User: The target is a phage gp6-like head-tail connector protein from Sporolactobacillus: MPLTVDTLKSQLRIDSTDDDAFISELLAEAQDYIIHSVDSTQDISVYETHLMFDRACALLVGHWYFNRQQSYTASRMLPLDIPFGVTEIISMLRGIMIITPDPTTTSTGGGF

The starting design is a nanobody: QVQLVESGGGLVQPGGSLRLSCAASGSTSSNVEMGWYRQAPGKQRELVAHIFISGVALYADSVKGRFTISRDNAKNTVYLQMNSLKPEDTAVYYCNEIDADDFVYDLLFGGGGGSWGQGTQVTVSS

Co-folded model of the target and the binder:
């Protein structure tokens, strides 16, 4: 099942509806970021079958949402890196996507 | 509530192996995930491996291919098989149990959520 704004808000402990449109936009950006970091030739429906995709999107949205004021505040230690967990999930998804492209070229031309 | 007891730590030479165990007692939820963290002296605690409620495992890049997390639900026990150990793996290893719905928030904001064991020392030294 696709990740929803309501599910995101529950995981991120956001109680207000004031930012729902913003959170929805962040989710779309997170999904796009993960897909293009892993394999942009695969449809989002493939990614949505993996719990880890939803978890990576939630981490990105949470990171961006709670640090949105850091791009305008005195804190100069805003990390340029994506949050821990996302990089690991991207690596795992890359392995899955590489293996799952159907190389039906398993020729029977004499075995090995 | 939930008590977590780690075991299996010790002193090992580089290239050696250890198997950590963490037994959970008093678990009150079927919606929990478990993981292993480590903390070297003077460093922040870091996630080593996490097993999602689906059974899929997540690993830090520094341990991929060397460490394997597994869970025995019948015993409420999580394991960390550590192979090809390096001096950089020297740390106190902590078991963690956390509600699946809290994992993202906890990871973003520096951990400390859920239930924690007291830790087991792993030392990799020649």
């Amino acid at each position: 099942m696709p990740l929803t704004v309501d599910t995101l808000k529950s995981q991120l402990r956001i109680d207000s509806t004031d930012d729902d449109a913003f959170i929805s936009e962040l989710l779309a950006e997170a999904q796009d970021y993960i897909i293009h970091s892993v394999d942009s030739t695969q449809d989002i429906s493939v990614y949505e079958t993996h719990l880890m995709f939803d978890r990576a999107c939630a981490l990105l949205v949470g990171h961006w949402y709670f640090n949105r004021q850091q791009s305008y505040t005195a804190s100069r230690m805003l990390p340029l890196d994506i949050p821990f967990g996302v990089t690991e999930i991207i690596s795992m998804l890359r392995g899955i996507m590489i293996i799952t492209p159907d190389p039906t070229t398993t020729s029977t031309g004499g075995g090995f | 509530q939930v008590q977590l007891v780690e075991s299996g730590g010790g002193l090992v030479q580089p290239g050696g192996s250890l198997r950590l165990s963490c037994a959970a007692s008093g678990s009150t939820s079927s919606n929990v995930e478990m993981g292993w963290y480590r903390q070297a002296p003077g460093k922040q605690r870091e996630l080593v491996a996490h097993i999602f409620i689906s059974g899929v495992a997540l690993y830090a890049d520094s341990v991929k291919g060397r460490f394997t997390i597994s869970r025995d639900n019948a015993k409420n026990t999580v394991y960390l098989q550590m192979n090809s150990l390096k001096p950089e793996d020297t740390a106190v290893y902590y078991c963690n149990e956390i509600d699946a719905d809290d994992f993202v928030y906890d990871l973003l904001f520096g951990g400390g959520g859920g239930s924690w064991g007291q830790g087991t020392q792993v030392t990799v030294s020649s």

How does it sit on the target?

Model: Its CDR3 loop lies across a mostly helical surface. With each chain numbered sequentially, binder Val104, Leu107 and Leu108 surround target Leu59, while binder Tyr105 meets target Leu12 and Arg13. In CDR2, binder Phe52 covers target Leu51, Met52 and Arg55. Binder Glu33 and Asp102 form salt bridges with target Arg55 and Arg13, respectively. All structures and binding outcomes here are computed predictions, not laboratory measurements.

User: What does L58Q do? Binder Leu58, in CDR2, rests against target Glu88.

Model: Predicted affinity falls, and the nanobody cannot be placed reliably. Polar glutamine may be a poor replacement for leucine's hydrocarbon packing. The starting design is kept.

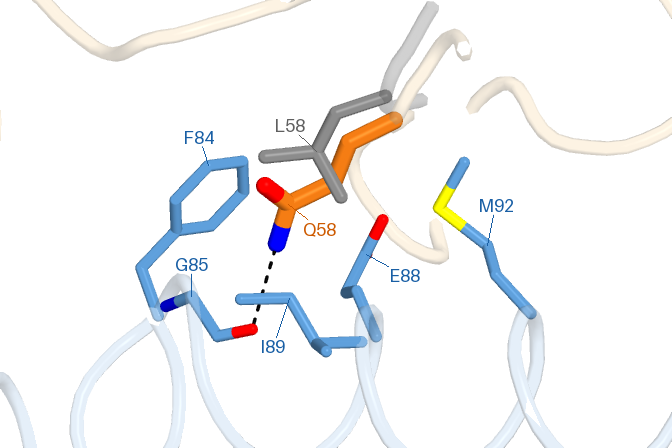
L58Q is shown with the old side chain in gray, the new one in orange, and target residues, including Glu88 and Ile89, in blue. Here and below, any dashes link polar atoms that lie close in one sampled model; some don't hold up in repeat predictions, and the text doesn't count them.

User: And Y59R+L107I? Binder Tyr59 grazes target Glu88, and binder Leu107 touches target Leu59 and Phe84.

Model: Predicted binding is greatly reduced, with no dependable pose. The added charge or isoleucine's branching near the backbone could be responsible, but this step cannot separate them.

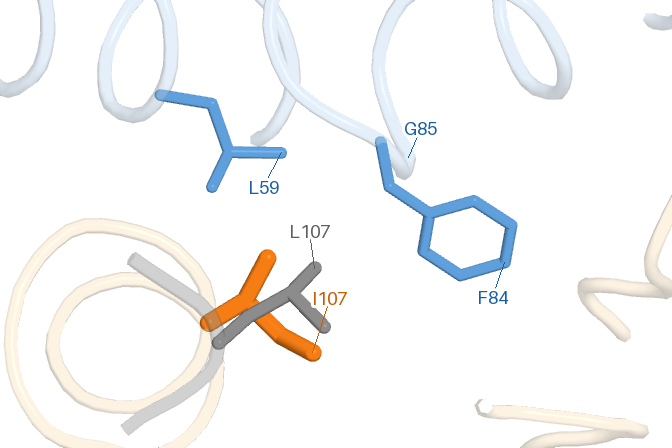
L107I is laid onto the earlier pose beside target Leu59 and Phe84.

User: What about F103A, where the CDR3 ring just brushes target Arg55?

Model: Predicted binding is essentially unchanged, and the substitution is not kept. Alanine still brushes Arg55, while CDR2 gains contacts with target Ile89 and Met92 and loses its contact with Leu51. The ring seems to contribute little in this design.

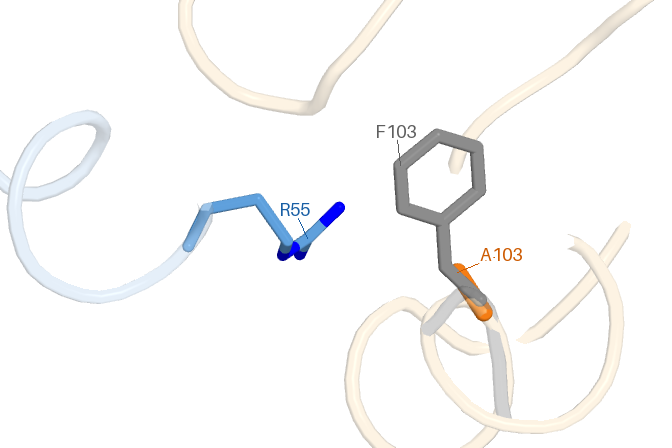
F103A is shown beside target Arg55.

User: Binder Val104 sits against target Ala58 and Leu59. How does V104L fare?

Model: Predicted affinity falls, and the binding position becomes uncertain. Leucine is also hydrophobic but longer, which suggests limited room against this helix.

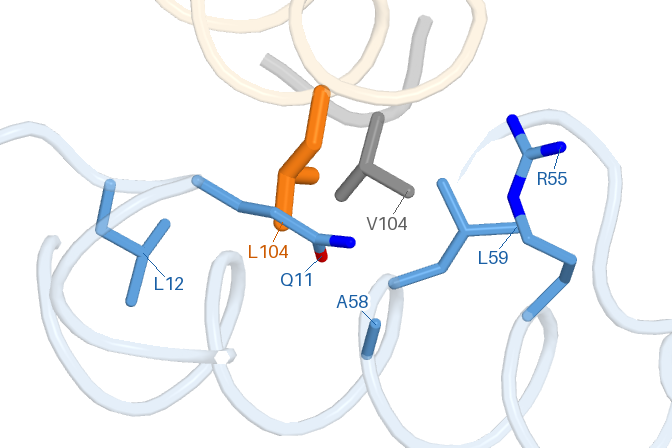
V104L is shown with target Gln11, Ala58 and Leu59.

User: What happens with E33Y+A100L? Binder Glu33 pairs with target Arg55, which binder Ala100 lightly touches.

Model: There is a large fall in predicted affinity, and no trustworthy pose emerges. Losing the salt bridge is a plausible cause, though leucine's bulk might also crowd the arginine.

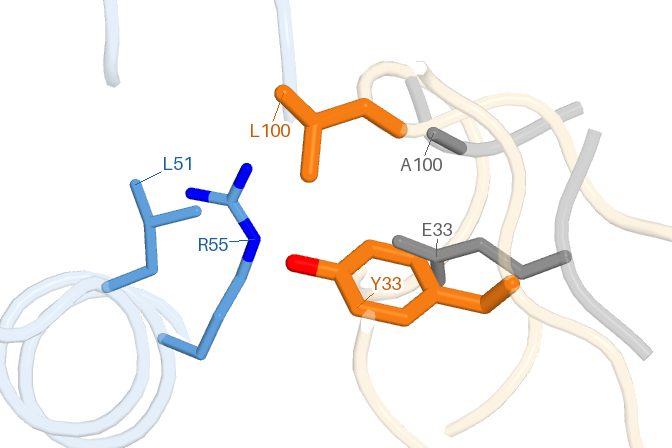
E33Y+A100L is shown near target Leu51 and Arg55.

User: And L107M+L108Y? Binder Leu107 meets target Leu59 and Phe84, while binder Leu108 meets target Leu59, Gly62, His63 and Pro83.

Model: Predicted binding is reduced, so the starting design remains the best design so far. The complex is too uncertain to read contacts from. Tyrosine may be too large here, but both residues change together.

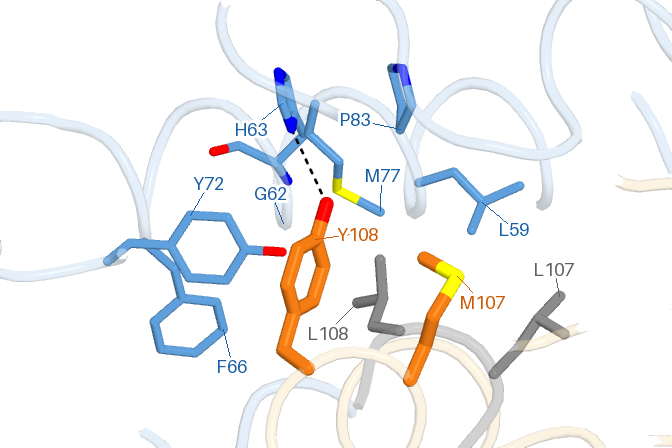
L107M+L108Y is shown with target Leu59, Gly62, His63 and Pro83.

User: What does L107M do alone, at that position against target Leu59 and Phe84?

Model: Predicted affinity rises, making this the best design so far. Binder Met107 touches target Phe84 but not Leu59, and binder Ala60 loses its contact with Phe84. The contacts do not explain the gain, though flexible methionine may settle more comfortably against the ring. This also points to L108Y as the liability in the previous pair.

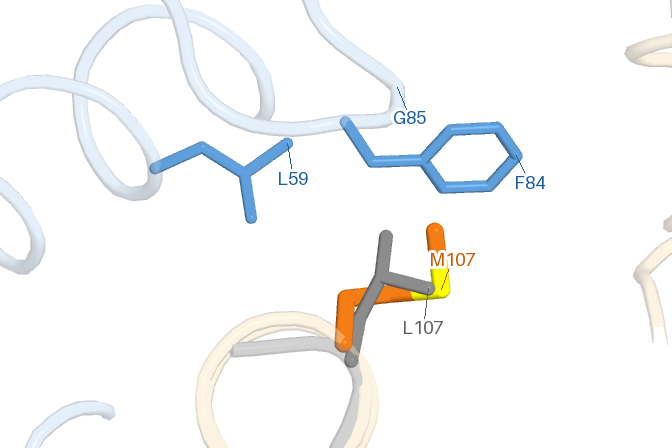
L107M is shown beside target Leu59, Phe84 and Gly85.

User: With Met107 carried forward, what about M34Y? This CDR1 residue has no lasting contact with the target.

Model: Predicted binding stays about level, and Met34 is retained. Tyrosine does not engage the target either, which probably explains the indifference.

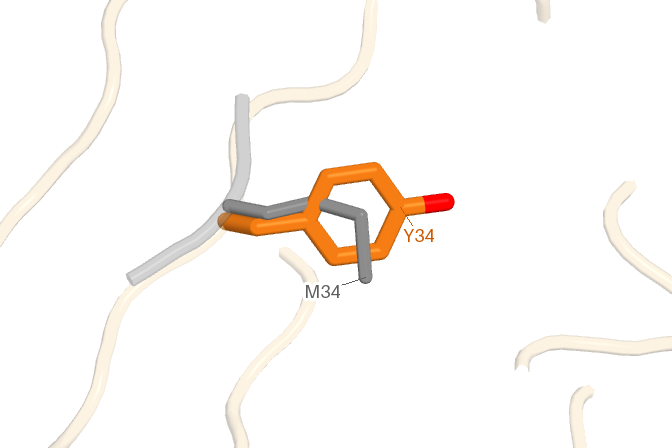
M34Y is shown with no target residue near enough to draw.

User: How about L108V+F109Y? Binder Leu108 lies on target Leu59, Gly62 and His63, and binder Phe109 on target Phe66.

Model: Predicted affinity falls sharply, leaving no reliable placement. Valine may not reach the helix, or tyrosine's hydroxyl may disturb the aromatic packing.

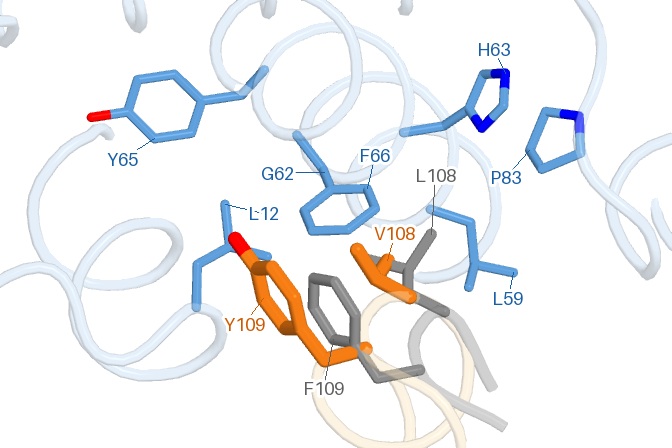
L108V+F109Y is shown with target Leu59, Gly62, His63 and Phe66.

User: What comes of Y59L+G114A? Binder Tyr59 skims target Glu88, and Gly114 in CDR3 makes no persistent contact.

Model: Predicted binding is improved, and both substitutions are carried forward. Binder Leu59 lightly touches target Glu88 and Met92, while Ala114 stays off the interface. Binder Leu58 now reaches target Ile89, and binder Met107 reaches target Leu59. The neighbors may be seated better, but neither substitution can be credited alone.

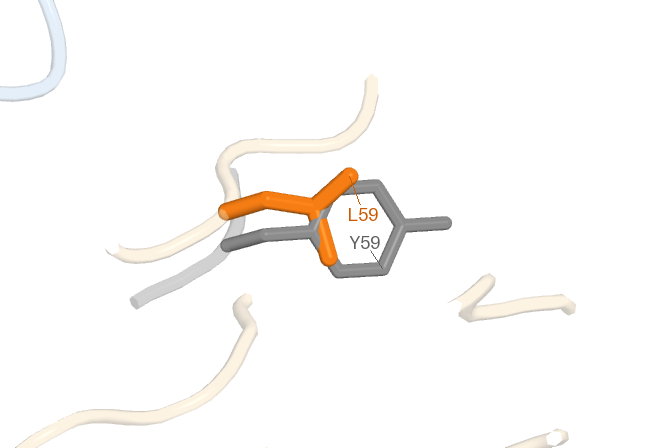
Y59L is shown with no target residue close enough to include.

User: What does L108Y do on this background, replacing the leucine against target Leu59, Gly62 and His63?

Model: Predicted affinity falls steeply. The tyrosine touches target Gly62, His63 and Phe66 and hydrogen bonds to His63, but it leaves target Leu59 and the nanobody shifts. Binder Leu58 trades target Glu88 and Ile89 for Phe84, and binder Lys64 loses a hydrogen bond to target Ser91. Accommodating the ring appears to cost more elsewhere than the new bond returns.

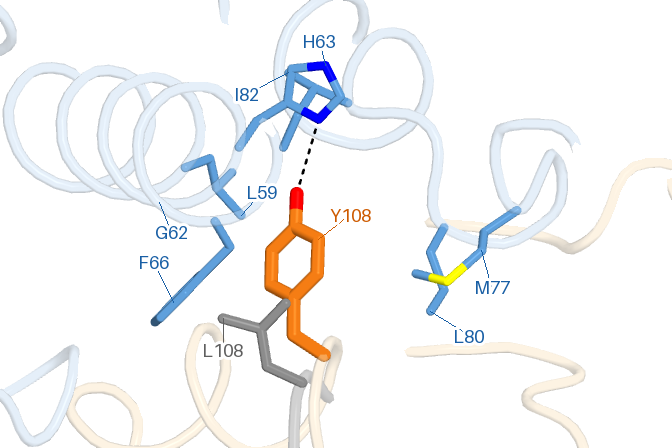
L108Y is shown near target Gly62, His63 and Phe66, with the old binder laid onto the new pose.

User: And V56D? Binder Val56, in CDR2, leans on target Met52.

Model: Predicted affinity rises, and this becomes the best design so far. Aspartate keeps the Met52 contact, and binder Ser54 now meets target Leu51. No new salt bridge appears, so the benefit may come from a small adjustment of the loop.

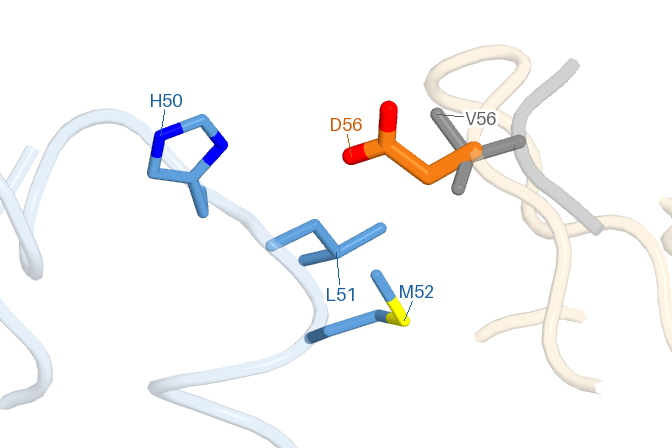
V56D is shown with target His50, Leu51 and Met52.

User: What about L58K+V104I? Binder Leu58 contacts target Glu88 and Ile89, and binder Val104 now contacts target Gln11, Ala58 and Leu59.

Model: Predicted binding is much reduced, and the pose is unresolved. Lysine could in principle pair with Glu88 but may sacrifice hydrophobic packing, while isoleucine may overfill valine's space.

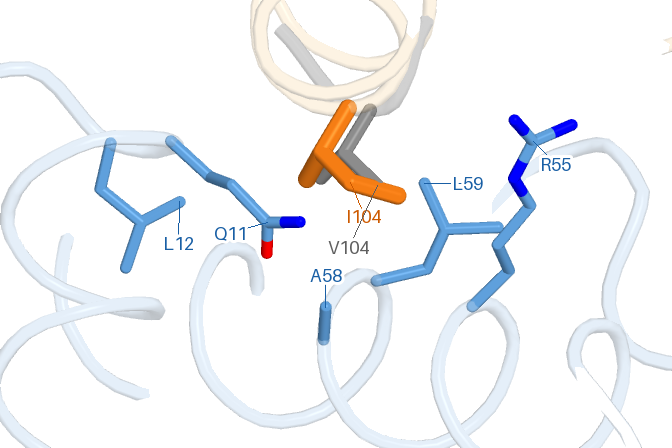
V104I is shown beside target Gln11, Ala58 and Leu59.

User: How does A100D+V104K fare? The backbone of binder Ala100 hydrogen bonds to target Arg55, and Val104 has those same neighbors.

Model: Predicted affinity falls a long way, with no credible arrangement of the complex. Burying a long, charged lysine would likely be costly, although the aspartate may contribute too.

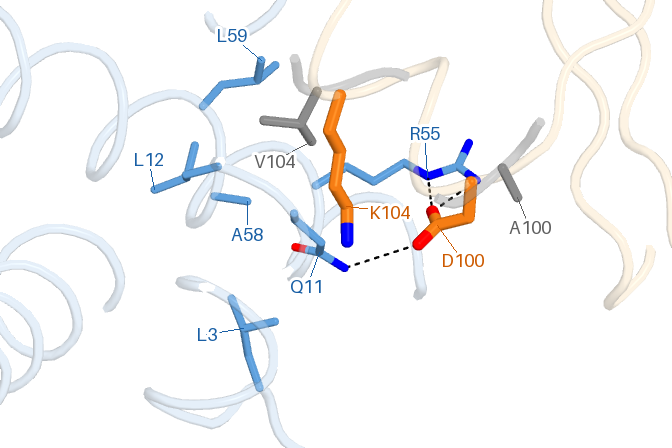
A100D+V104K is shown with target Gln11, Arg55, Ala58 and Leu59.

User: Binder Phe103 now lies against target Arg55. What does F103I do?

Model: Predicted binding is reduced. Isoleucine still touches Arg55, but binder Ala100 loses its hydrogen bond to that residue, and binder Leu59 parts from target Met92. Since alanine is tolerated in the starting design, either isoleucine's branching distorts the loop or the ring has perhaps become more useful.

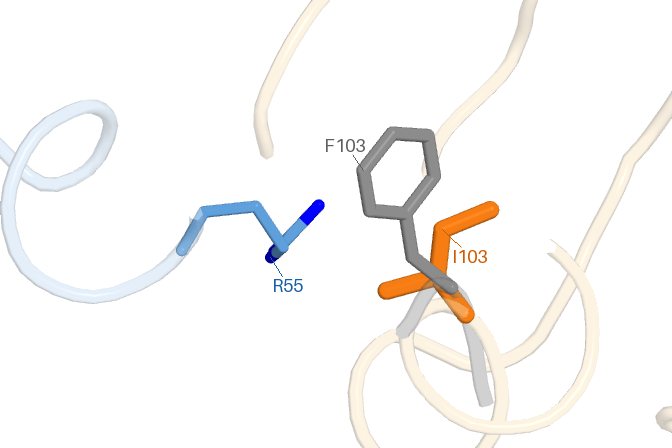
F103I is shown next to target Arg55.

User: And F52Y+V104M? Binder Phe52 covers target Leu51, Met52 and Arg55, and binder Val104 meets target Gln11, Ala58 and Leu59.

Model: Predicted affinity falls heavily, and no convincing pose is found. The hydroxyl may suit the largely hydrophobic patch poorly, or methionine may be too long.

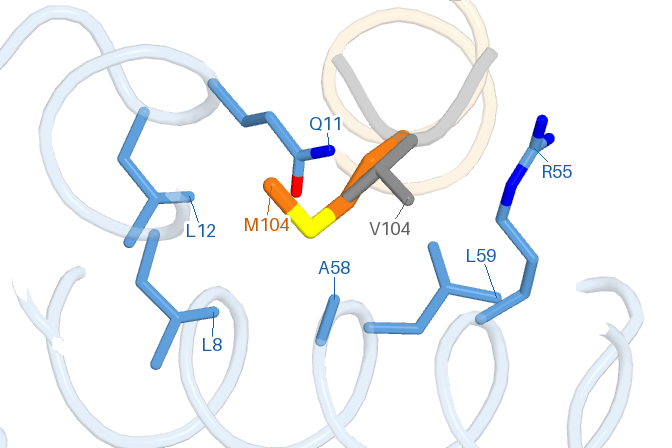
V104M is shown among target Gln11, Leu12, Ala58 and Leu59.

User: Which design is best overall?

Model: The one carrying V56D+Y59L+L107M+G114A, whose predicted binding is greatly improved over the start: QVQLVESGGGLVQPGGSLRLSCAASGSTSSNVEMGWYRQAPGKQRELVAHIFISGDALLADSVKGRFTISRDNAKNTVYLQMNSLKPEDTAVYYCNEIDADDFVYDMLFGGGGASWGQGTQVTVSS

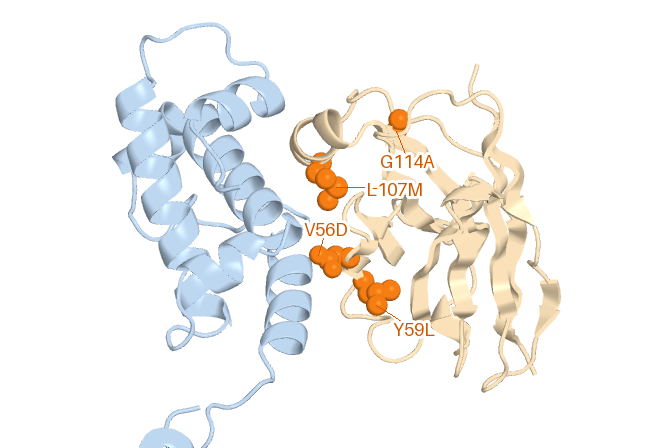
The final complex is shown with the target in pale blue, the binder in pale orange and the substituted side chains as orange spheres.

User: What does this target want from a binder?

Model: The predictions favor a closely fitted, hydrophobic CDR3 around target Leu59: small valine at binder position 104, flexible methionine at 107 against target Phe84, and leucine at 108 over target Gly62. Aromatic binder residues Phe52, Tyr105 and Phe109 cover target Met52, Leu12 and Phe66, and acidic Glu33 and Asp102 pair with the target's arginines, though none of these is tested alone. In CDR2, the favored design has aspartate at 56 and leucines at 58 and 59, the latter two meeting target Ile89 and Met92.

The predictions argue against glutamine at binder position 58, isoleucine at 103 and tyrosine at 108, even with its extra hydrogen bond. They also disfavor every variant with a larger residue at 104, although only leucine is tried there by itself.